A minibinder on the surface of acylphosphatase

A phenylalanine projects from a loop of acylphosphatase, just before a helix bearing arginine and lysine side chains. This amniote protein is the target for an 82-residue minibinder, and each mutant of the binder is compared with the baseline, the best design up to that point. All structures here are predicted, and every verdict on binding is computed from their interfaces rather than measured.

Target sequence: MAEGDTLVSVDYEIFGKVQGVFFRKYTQAEGKKLGLVGWVQNTDRGTVQGQLQGPISKVRRMQEWLETKGSPKSHIDRANFSNEKVILKLDYSEFQIVK

Starting binder sequence: NNNSPSKRRVLRYAKRLLRDAARYMGFPEEFVQFLIREMERMNEEELRELFRDMIEDFERFMRMAGLLDEEYFEEMWGVLAE

In silico complex, binder last:
């Protein structure tokens, strides 16, 4: 029986109609709701990218949200996740929108 | 100071922008109220950063939809520049 969730770090990039639709703010809100930390940023390629850190169970729920839901006017073509690793401590104190 | 006149002005405009964006972009009332509560507890620096992000997204949305109102956004950017 696990005494607590393993902490993980996962990078992401989301493709589709994801800029100019409040996607970053919705991502921040969902991350905060799940108790995750990390960051989210628009790219020059028209995608949204960032990093999630927190308990693995919550990170998996966030990944599902990023793959299937997003903001009301967004359209998610695909989500790419990479660099998943177990971490011993969180590297951020909040979930920040980065310029 | 969290209750400064400048913060109150920015907050008023940020709420107006959020409500307009919600009408055009279909935000559920739960999300709108969540953001309003967040905005009310922010200090002025945090609030201005959020306001800037909201203006950028809403302006981009309206431009791509062919509904851009230049005077509306000039006003919003003007408040942020104060």
């Amino acid at each position: 029986m696990a005494e607590g969730d393993t902490l993980v770090s996962v990078d992401y990039e989301i493709f589709g109609k994801v800029q100019g639709v409040f996607f970053r703010k919705y991502t921040q809100a969902e991350g905060k709701k799940l108790g995750l930390v990390g960051w989210v940023q628009n790219t020059d390629r028209g995608t949204v990218q960032g990093q999630l850190q927190g308990p693995i169970s919550k990170v998996r729920r966030m990944q599902e949200w990023l793959e299937t839901k997003g903001s009301p006017k967004s359209h998610i073509d695909r989500a790419n996740f990479s660099n998943e690793k177990v971490i011993l401590k969180l590297d951020y104190s909040e979930f920040q929108i980065v310029k | 100071n969290n209750n400064s006149p400048s913060k109150r002005r920015v907050l008023r405009y940020a709420k107006r922008l959020l409500r307009d964006a919600a009408r055009y972009m279909g935000f559920p009332e739960e999300f709108v109220q969540f953001l309003i509560r967040e905005m009310e507890r922010m200090n002025e620096e945090e609030l201005r950063e959020l306001f800037r992000d909201m203006i950028e997204d809403f302006e981009r949305f309206m431009r791509m939809a062919g509904l851009l109102d230049e005077e509306y956004f000039e006003e919003m950017w003007g408040v942020l520049a104060e």

The loop phenylalanine is the target's Phe22, and in the starting model the binder surrounds it with Ala21, Met25, Phe27, Met54 and Asp57. The binder's second helix lies along the target helix that carries Lys25, Tyr26, Ala29 and Lys32. Its third helix passes the target's Gln19 and Gly20 and reaches Arg24, Lys73 and Lys99.

The mutant p.Phe31Pro comes out far behind the starting design in the prediction. Phe31, in the binder's second helix, rests against the target's Lys25, Tyr26 and Ala29, and with proline there the binder cannot be placed reliably. Proline both removes the aromatic ring and lacks a backbone amide hydrogen, so lost packing and a disturbed helix are each plausible causes.

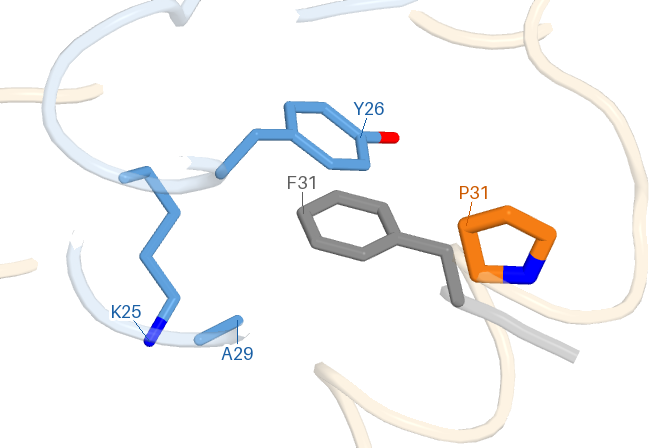
The p.Phe31Pro site, with the old side chain in gray, the new one in orange, and target residues Lys25, Tyr26 and Ala29 in blue. Here and below, any dashes link polar atoms that lie close in one sampled model; the discussion ignores those that don't recur across predictions.

For p.Phe27Trp, the predicted effect is strongly negative. From the loop between the binder's first two helices, Phe27 touches the target's Phe22, Tyr26 and Pro72. Tryptophan keeps Phe22 and Pro72 but loses Tyr26. Elsewhere, binder Ala21 parts from target Phe22, binder Met25 from target Val21, and binder Glu56 from its salt bridge with target Lys99. Such scattered losses suggest that the larger ring shifts the whole binder.

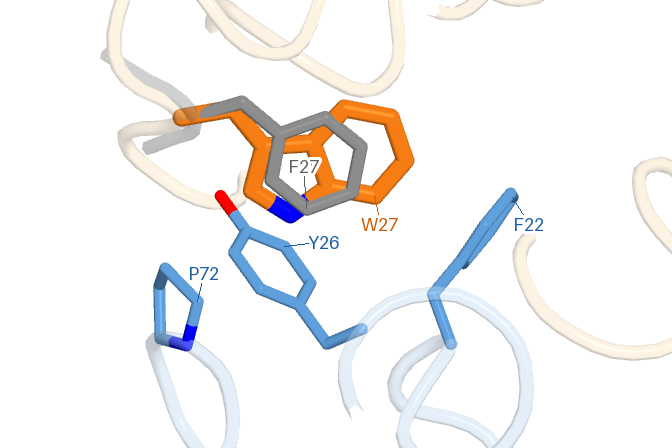
The mutation p.Phe27Trp beside target residues Phe22, Tyr26 and Pro72.

With p.Arg60Gln, the design comes out ahead in the prediction. Arginine, in the third helix, lies against the target's Gln19 and Gly20, whereas glutamine keeps only Gly20. The contacts alone do not explain the gain, though shedding a positive charge may help near a surface rich in basic residues. This mutant becomes the baseline, and Gln60 is carried forward.

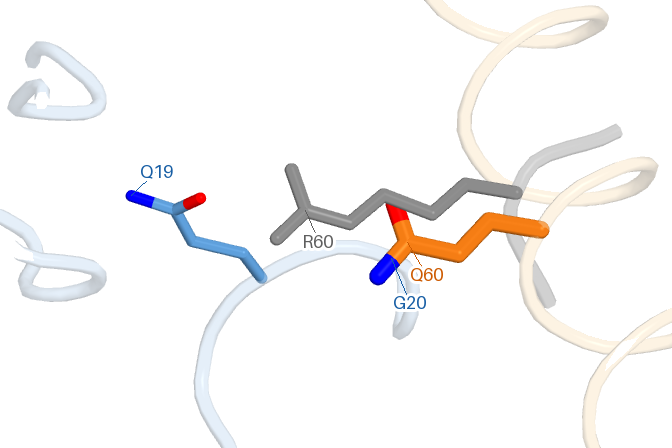
A close view of p.Arg60Gln with the target's Gln19 and Gly20.

The predicted effect of p.Met25Tyr is negative and large. Methionine in the binder's first helix fits against the target's Val21 and Phe22, while the tyrosine mutant yields no trustworthy arrangement of the two proteins. A flexible thioether chain can mould itself to nonpolar neighbours, and a rigid phenol ring probably cannot follow the same contour.

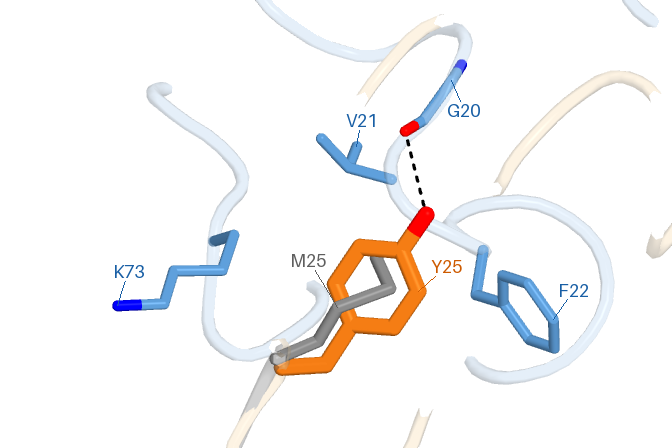
Target residues Gly20, Val21, Phe22 and Lys73 around p.Met25Tyr.

At the same position, p.Met25His falls far behind the baseline in the prediction. Methionine's contacts with the target's Val21 and Phe22 again give way to an uncertain complex. Histidine is smaller than tyrosine, so bulk alone is an unlikely explanation. Both bring a flat ring with polar atoms to a place that seems to suit a pliable, nonpolar chain.

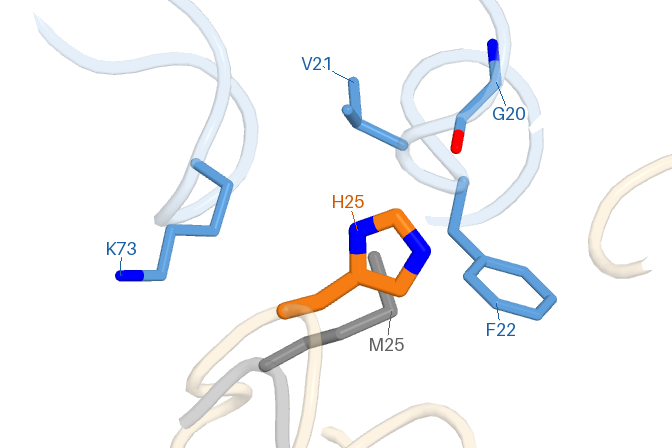
The mutation p.Met25His with the target's Gly20, Val21, Phe22 and Lys73.

The loop mutation p.Phe27Gln has a strongly negative predicted effect. Glutamine stays against the target's Tyr26 and even forms a hydrogen bond to it, but gives up Phe22 and Pro72. This mirrors tryptophan, which keeps those residues and loses Tyr26. Phenylalanine appears to have the size and nonpolar surface to span the whole patch.

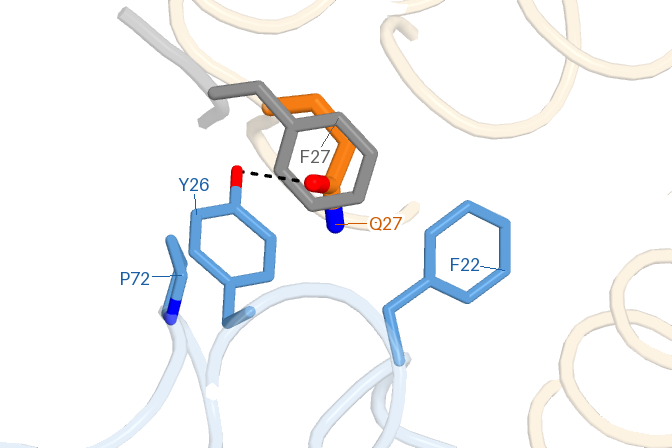
Target residues Phe22, Tyr26 and Pro72 near p.Phe27Gln.

In the second helix, p.Glu38Arg leaves the design far behind in the prediction. Glutamate forms a salt bridge with the target's Lys32. Arginine lies against the target's Gln28 instead, and the binder's Leu35 loses contact with target Lys25. Reversing the charge likely turns attraction into repulsion and loosens the neighbouring stretch of helix.

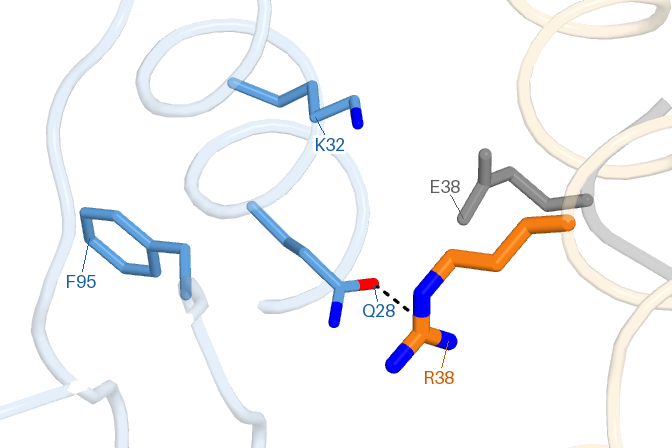
A close view of p.Glu38Arg with target residues Gln28, Lys32 and Phe95.

For p.Phe31Gln, the predicted effect is sharply negative. The ring's packing along the target's Lys25, Tyr26 and Ala29 is not replaced by any dependable binding mode. Glutamine is comfortable in helices, which suggests that the loss with proline involves more than the backbone, and that the side chain itself matters.

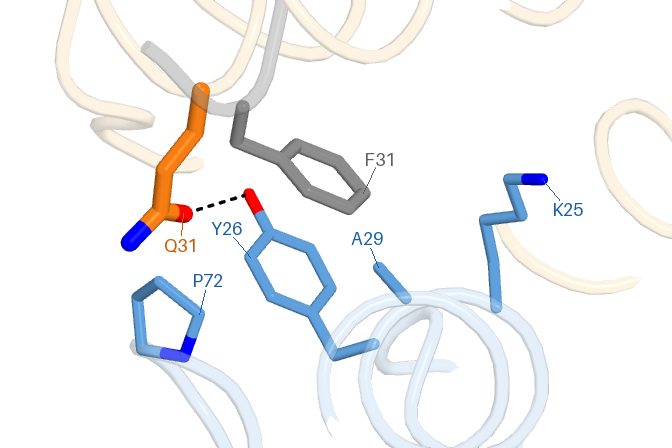
The mutation p.Phe31Gln among the target's Lys25, Tyr26, Ala29 and Pro72.

The mutant p.Glu30Gln comes out about level in the prediction, and the baseline stands. Glu30, in the second helix, only grazes the target's Lys33, and glutamine makes no lasting contact with the target. A negative charge this marginal to the interface apparently contributes little, even with a lysine nearby.

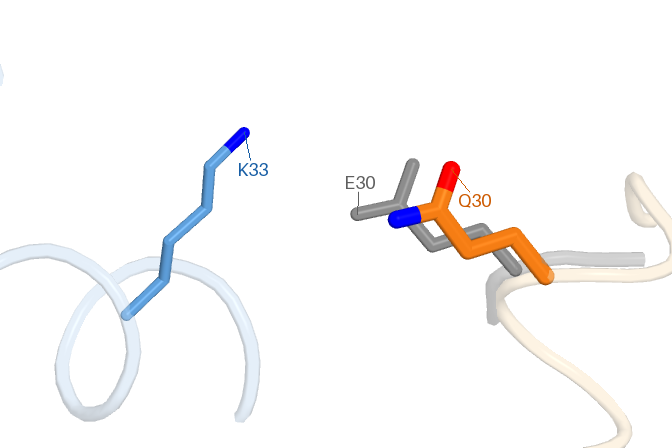
The site of p.Glu30Gln and the target's Lys33.

With p.Phe31Ile, the binder drops far behind in the prediction. Its position on the target becomes uncertain, so no new contacts can be assigned. Isoleucine preserves the hydrophobic character of phenylalanine, but it is shorter and branches near the backbone, and it may be unable to cover the target's Lys25, Tyr26 and Ala29.

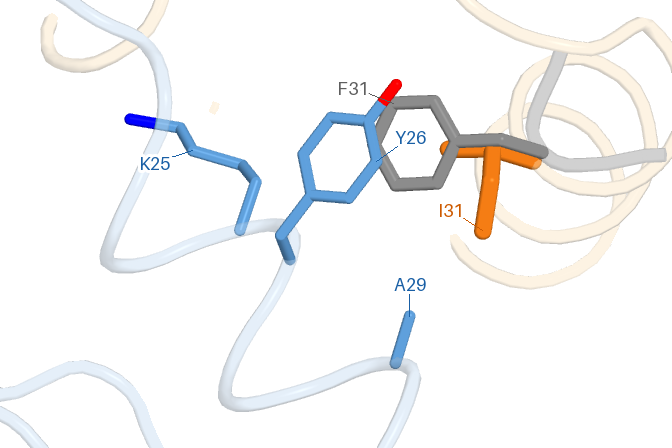
Target residues Lys25, Tyr26 and Ala29 facing p.Phe31Ile.

The mutation p.Phe31Val carries a large negative predicted effect, and no convincing complex emerges. Valine is a carbon smaller than isoleucine and presumably leaves still more of the target helix uncovered where the ring had lain.

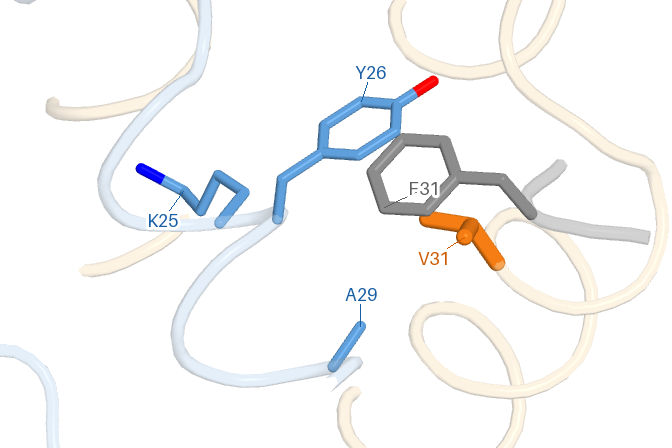
A close view of p.Phe31Val with the target's Lys25, Tyr26 and Ala29.

The prediction puts p.Phe31Leu far behind the baseline, again without a reliable placement on the target. Leucine is nonpolar and favors helices, so neither polarity nor poor helix formation accounts for all the losses at this position. What these replacements share is the absence of a broad aromatic face, which is probably what suits the target surface around Lys25 and Tyr26.

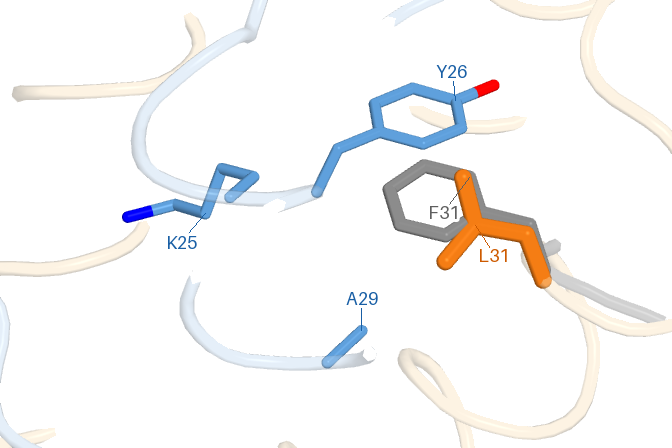
The mutation p.Phe31Leu opposite target residues Lys25, Tyr26 and Ala29.

For p.Glu30Asn, the predicted effect is essentially neutral, and glutamate is retained. Its faint contact with the target's Lys33 disappears, and asparagine finds no consistent partner. Position 30 thus tolerates both loss of charge and a shorter chain, although its immediate neighbour in the helix is highly sensitive.

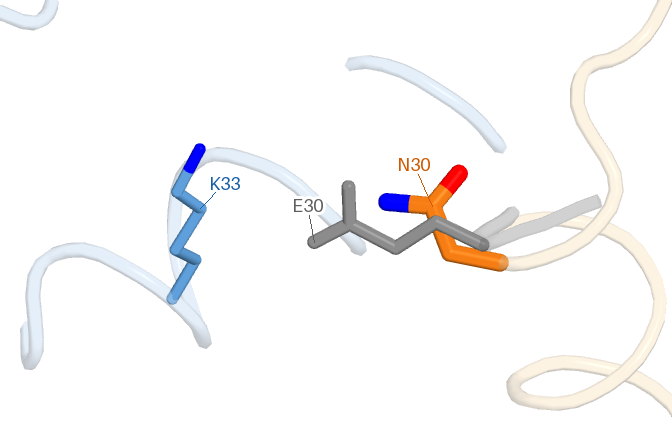
The target's Lys33 shown with p.Glu30Asn.

In the third helix, p.Asp53Gln has a positive predicted effect. Aspartate forms a salt bridge with the target's Lys99, while glutamine merely brushes the target's Arg24 and Ile97. That exchange does not obviously explain a gain. A bridge to the last residue of a chain may be worth little, and glutamine generally suits a helix better than aspartate. Gln53 joins Gln60 in the baseline.

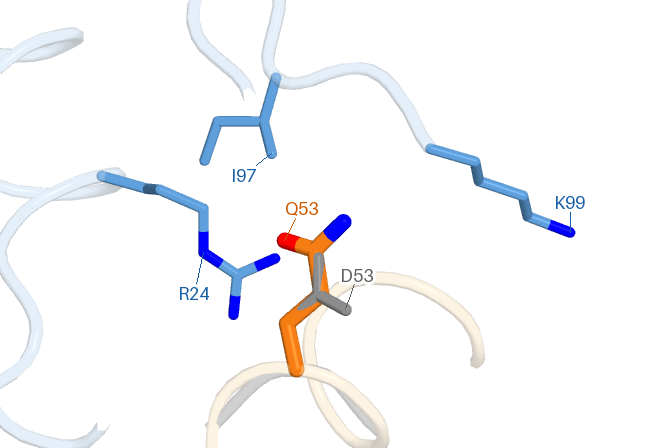
A close view of p.Asp53Gln with target residues Arg24, Ile97 and Lys99.

The mutant p.Asp57Asn comes out far behind this baseline in the prediction. Asp57, also in the third helix, sits against the target's Gly20 and Phe22, hydrogen-bonds to the Phe22 backbone and forms a salt bridge with Arg24. Asparagine has nearly the same shape, yet the mutant has no well-defined place on the target. The charged carboxylate, able to accept a backbone hydrogen bond while pairing with arginine, seems to be the essential feature.

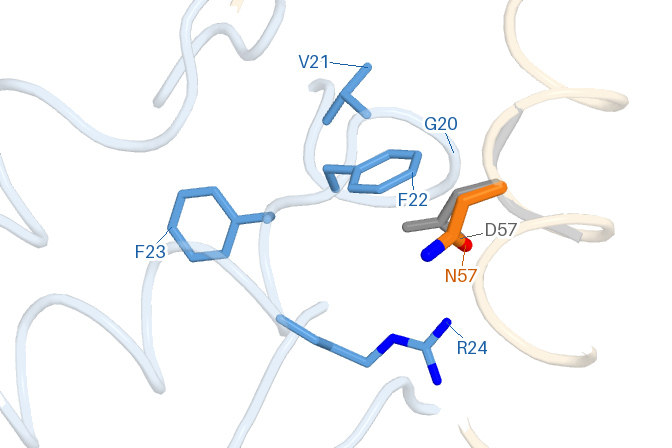
The p.Asp57Asn mutant laid onto the earlier design's pose, with target residues Gly20 through Arg24.

The predicted effect of p.Phe61Ser is heavily negative. Phenylalanine, a turn further along the third helix, leans on the target's Lys73, whereas serine loses that contact and scarcely reaches the target's Gly20. Lysine has a hydrocarbon stem beneath its charged tip, and a large ring can likely cover it in a way that a small hydroxyl side chain cannot.

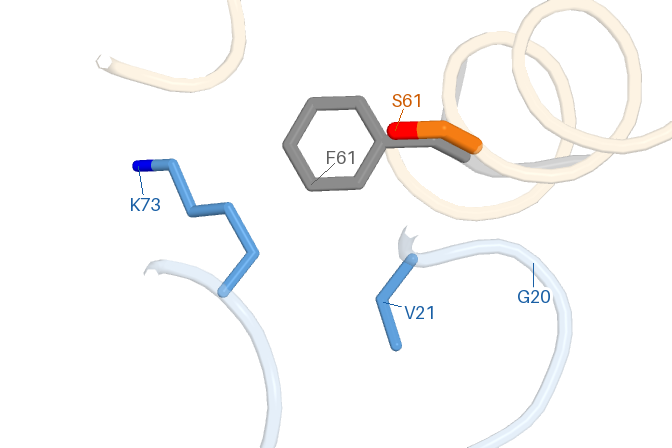
Target residues Gly20, Val21 and Lys73 around p.Phe61Ser.

With p.Asp57Ala, the design lands far behind in the prediction, and the complex cannot be modelled with confidence. A methyl group can neither pair with the target's Arg24 nor hydrogen-bond to the backbone of Phe22. Alanine's strong preference for helices apparently does not make up for the carboxylate, in keeping with the result for asparagine.

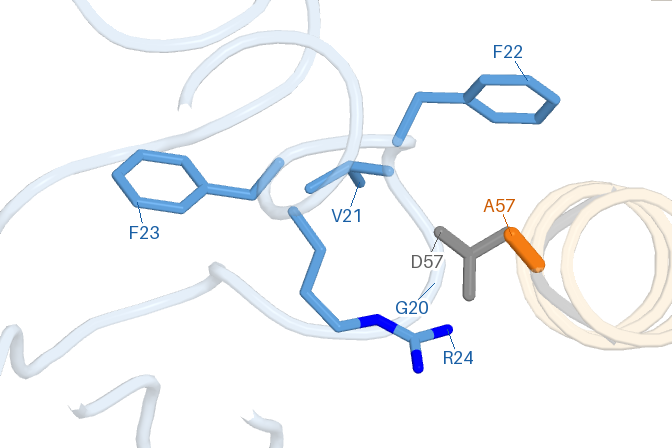
The p.Asp57Ala mutant superimposed on the earlier design's pose, beside target residues Gly20 through Arg24.

The mutant p.Phe34Trp comes out ahead in the prediction and becomes the baseline. Phenylalanine in the second helix contacts the target's Ala29, and tryptophan keeps that contact while extending to Lys25. The small alanine probably leaves room for the wider indole to lie along the target helix. The same exchange is costly at position 27, so the value of a larger ring depends on its surroundings.

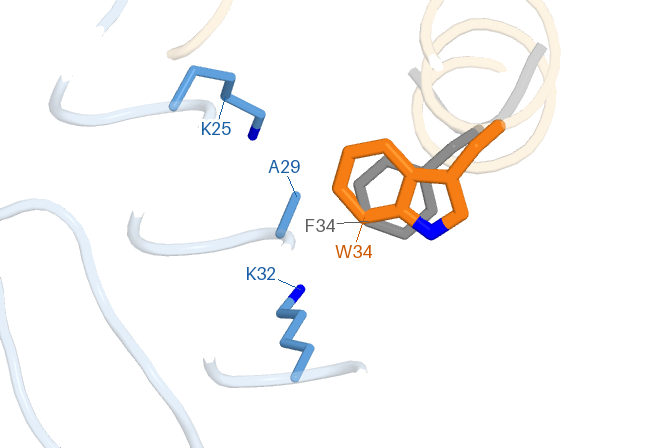
The mutation p.Phe34Trp with the target's Lys25, Ala29 and Lys32.

The best design overall is p.Phe34Trp/p.Asp53Gln/p.Arg60Gln, which comes out far ahead of the start in the prediction and has a confidently modelled interface. In it, Trp34 covers the target's Ala29, Phe31 remains on Lys25 and Tyr26, and Gln53 settles against Ile97. The starting salt bridges to the target's Lys99 are absent.

Final binder sequence: NNNSPSKRRVLRYAKRLLRDAARYMGFPEEFVQWLIREMERMNEEELRELFRQMIEDFEQFMRMAGLLDEEYFEEMWGVLAE

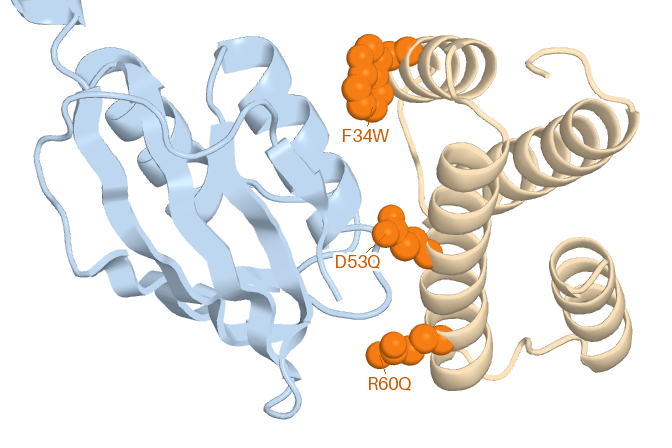
The whole final complex, with the target in pale blue, the binder in pale orange and the side chains that differ from the start as orange spheres.

Against this target, the predictions favor a closely fitted nonpolar collar around Phe22, including a flexible methionine at binder position 25 and a phenylalanine at 27 that also reaches the target's Tyr26 and Pro72. Binder residues Ala21 and Met54 belong to this collar, although no mutant tests them. Broad aromatic faces are preferred at binder positions 31 and 34, with phenylalanine and tryptophan respectively lying along the target helix, and at 61, with phenylalanine against the target's Lys73.

Negative charge is favored at particular sites: binder Asp57 facing the target's Arg24 and Phe22 backbone, and binder Glu38 facing Lys32. Neutral glutamine does better than the original charged residues at 53 and 60, and position 30 is tolerant of either amide. The changes to avoid, as far as predicted binding goes, are polar rings at 25, a larger or polar residue at 27, nonaromatic replacements at 31, a positive charge at 38, loss of the carboxylate at 57 and a small polar side chain at 61.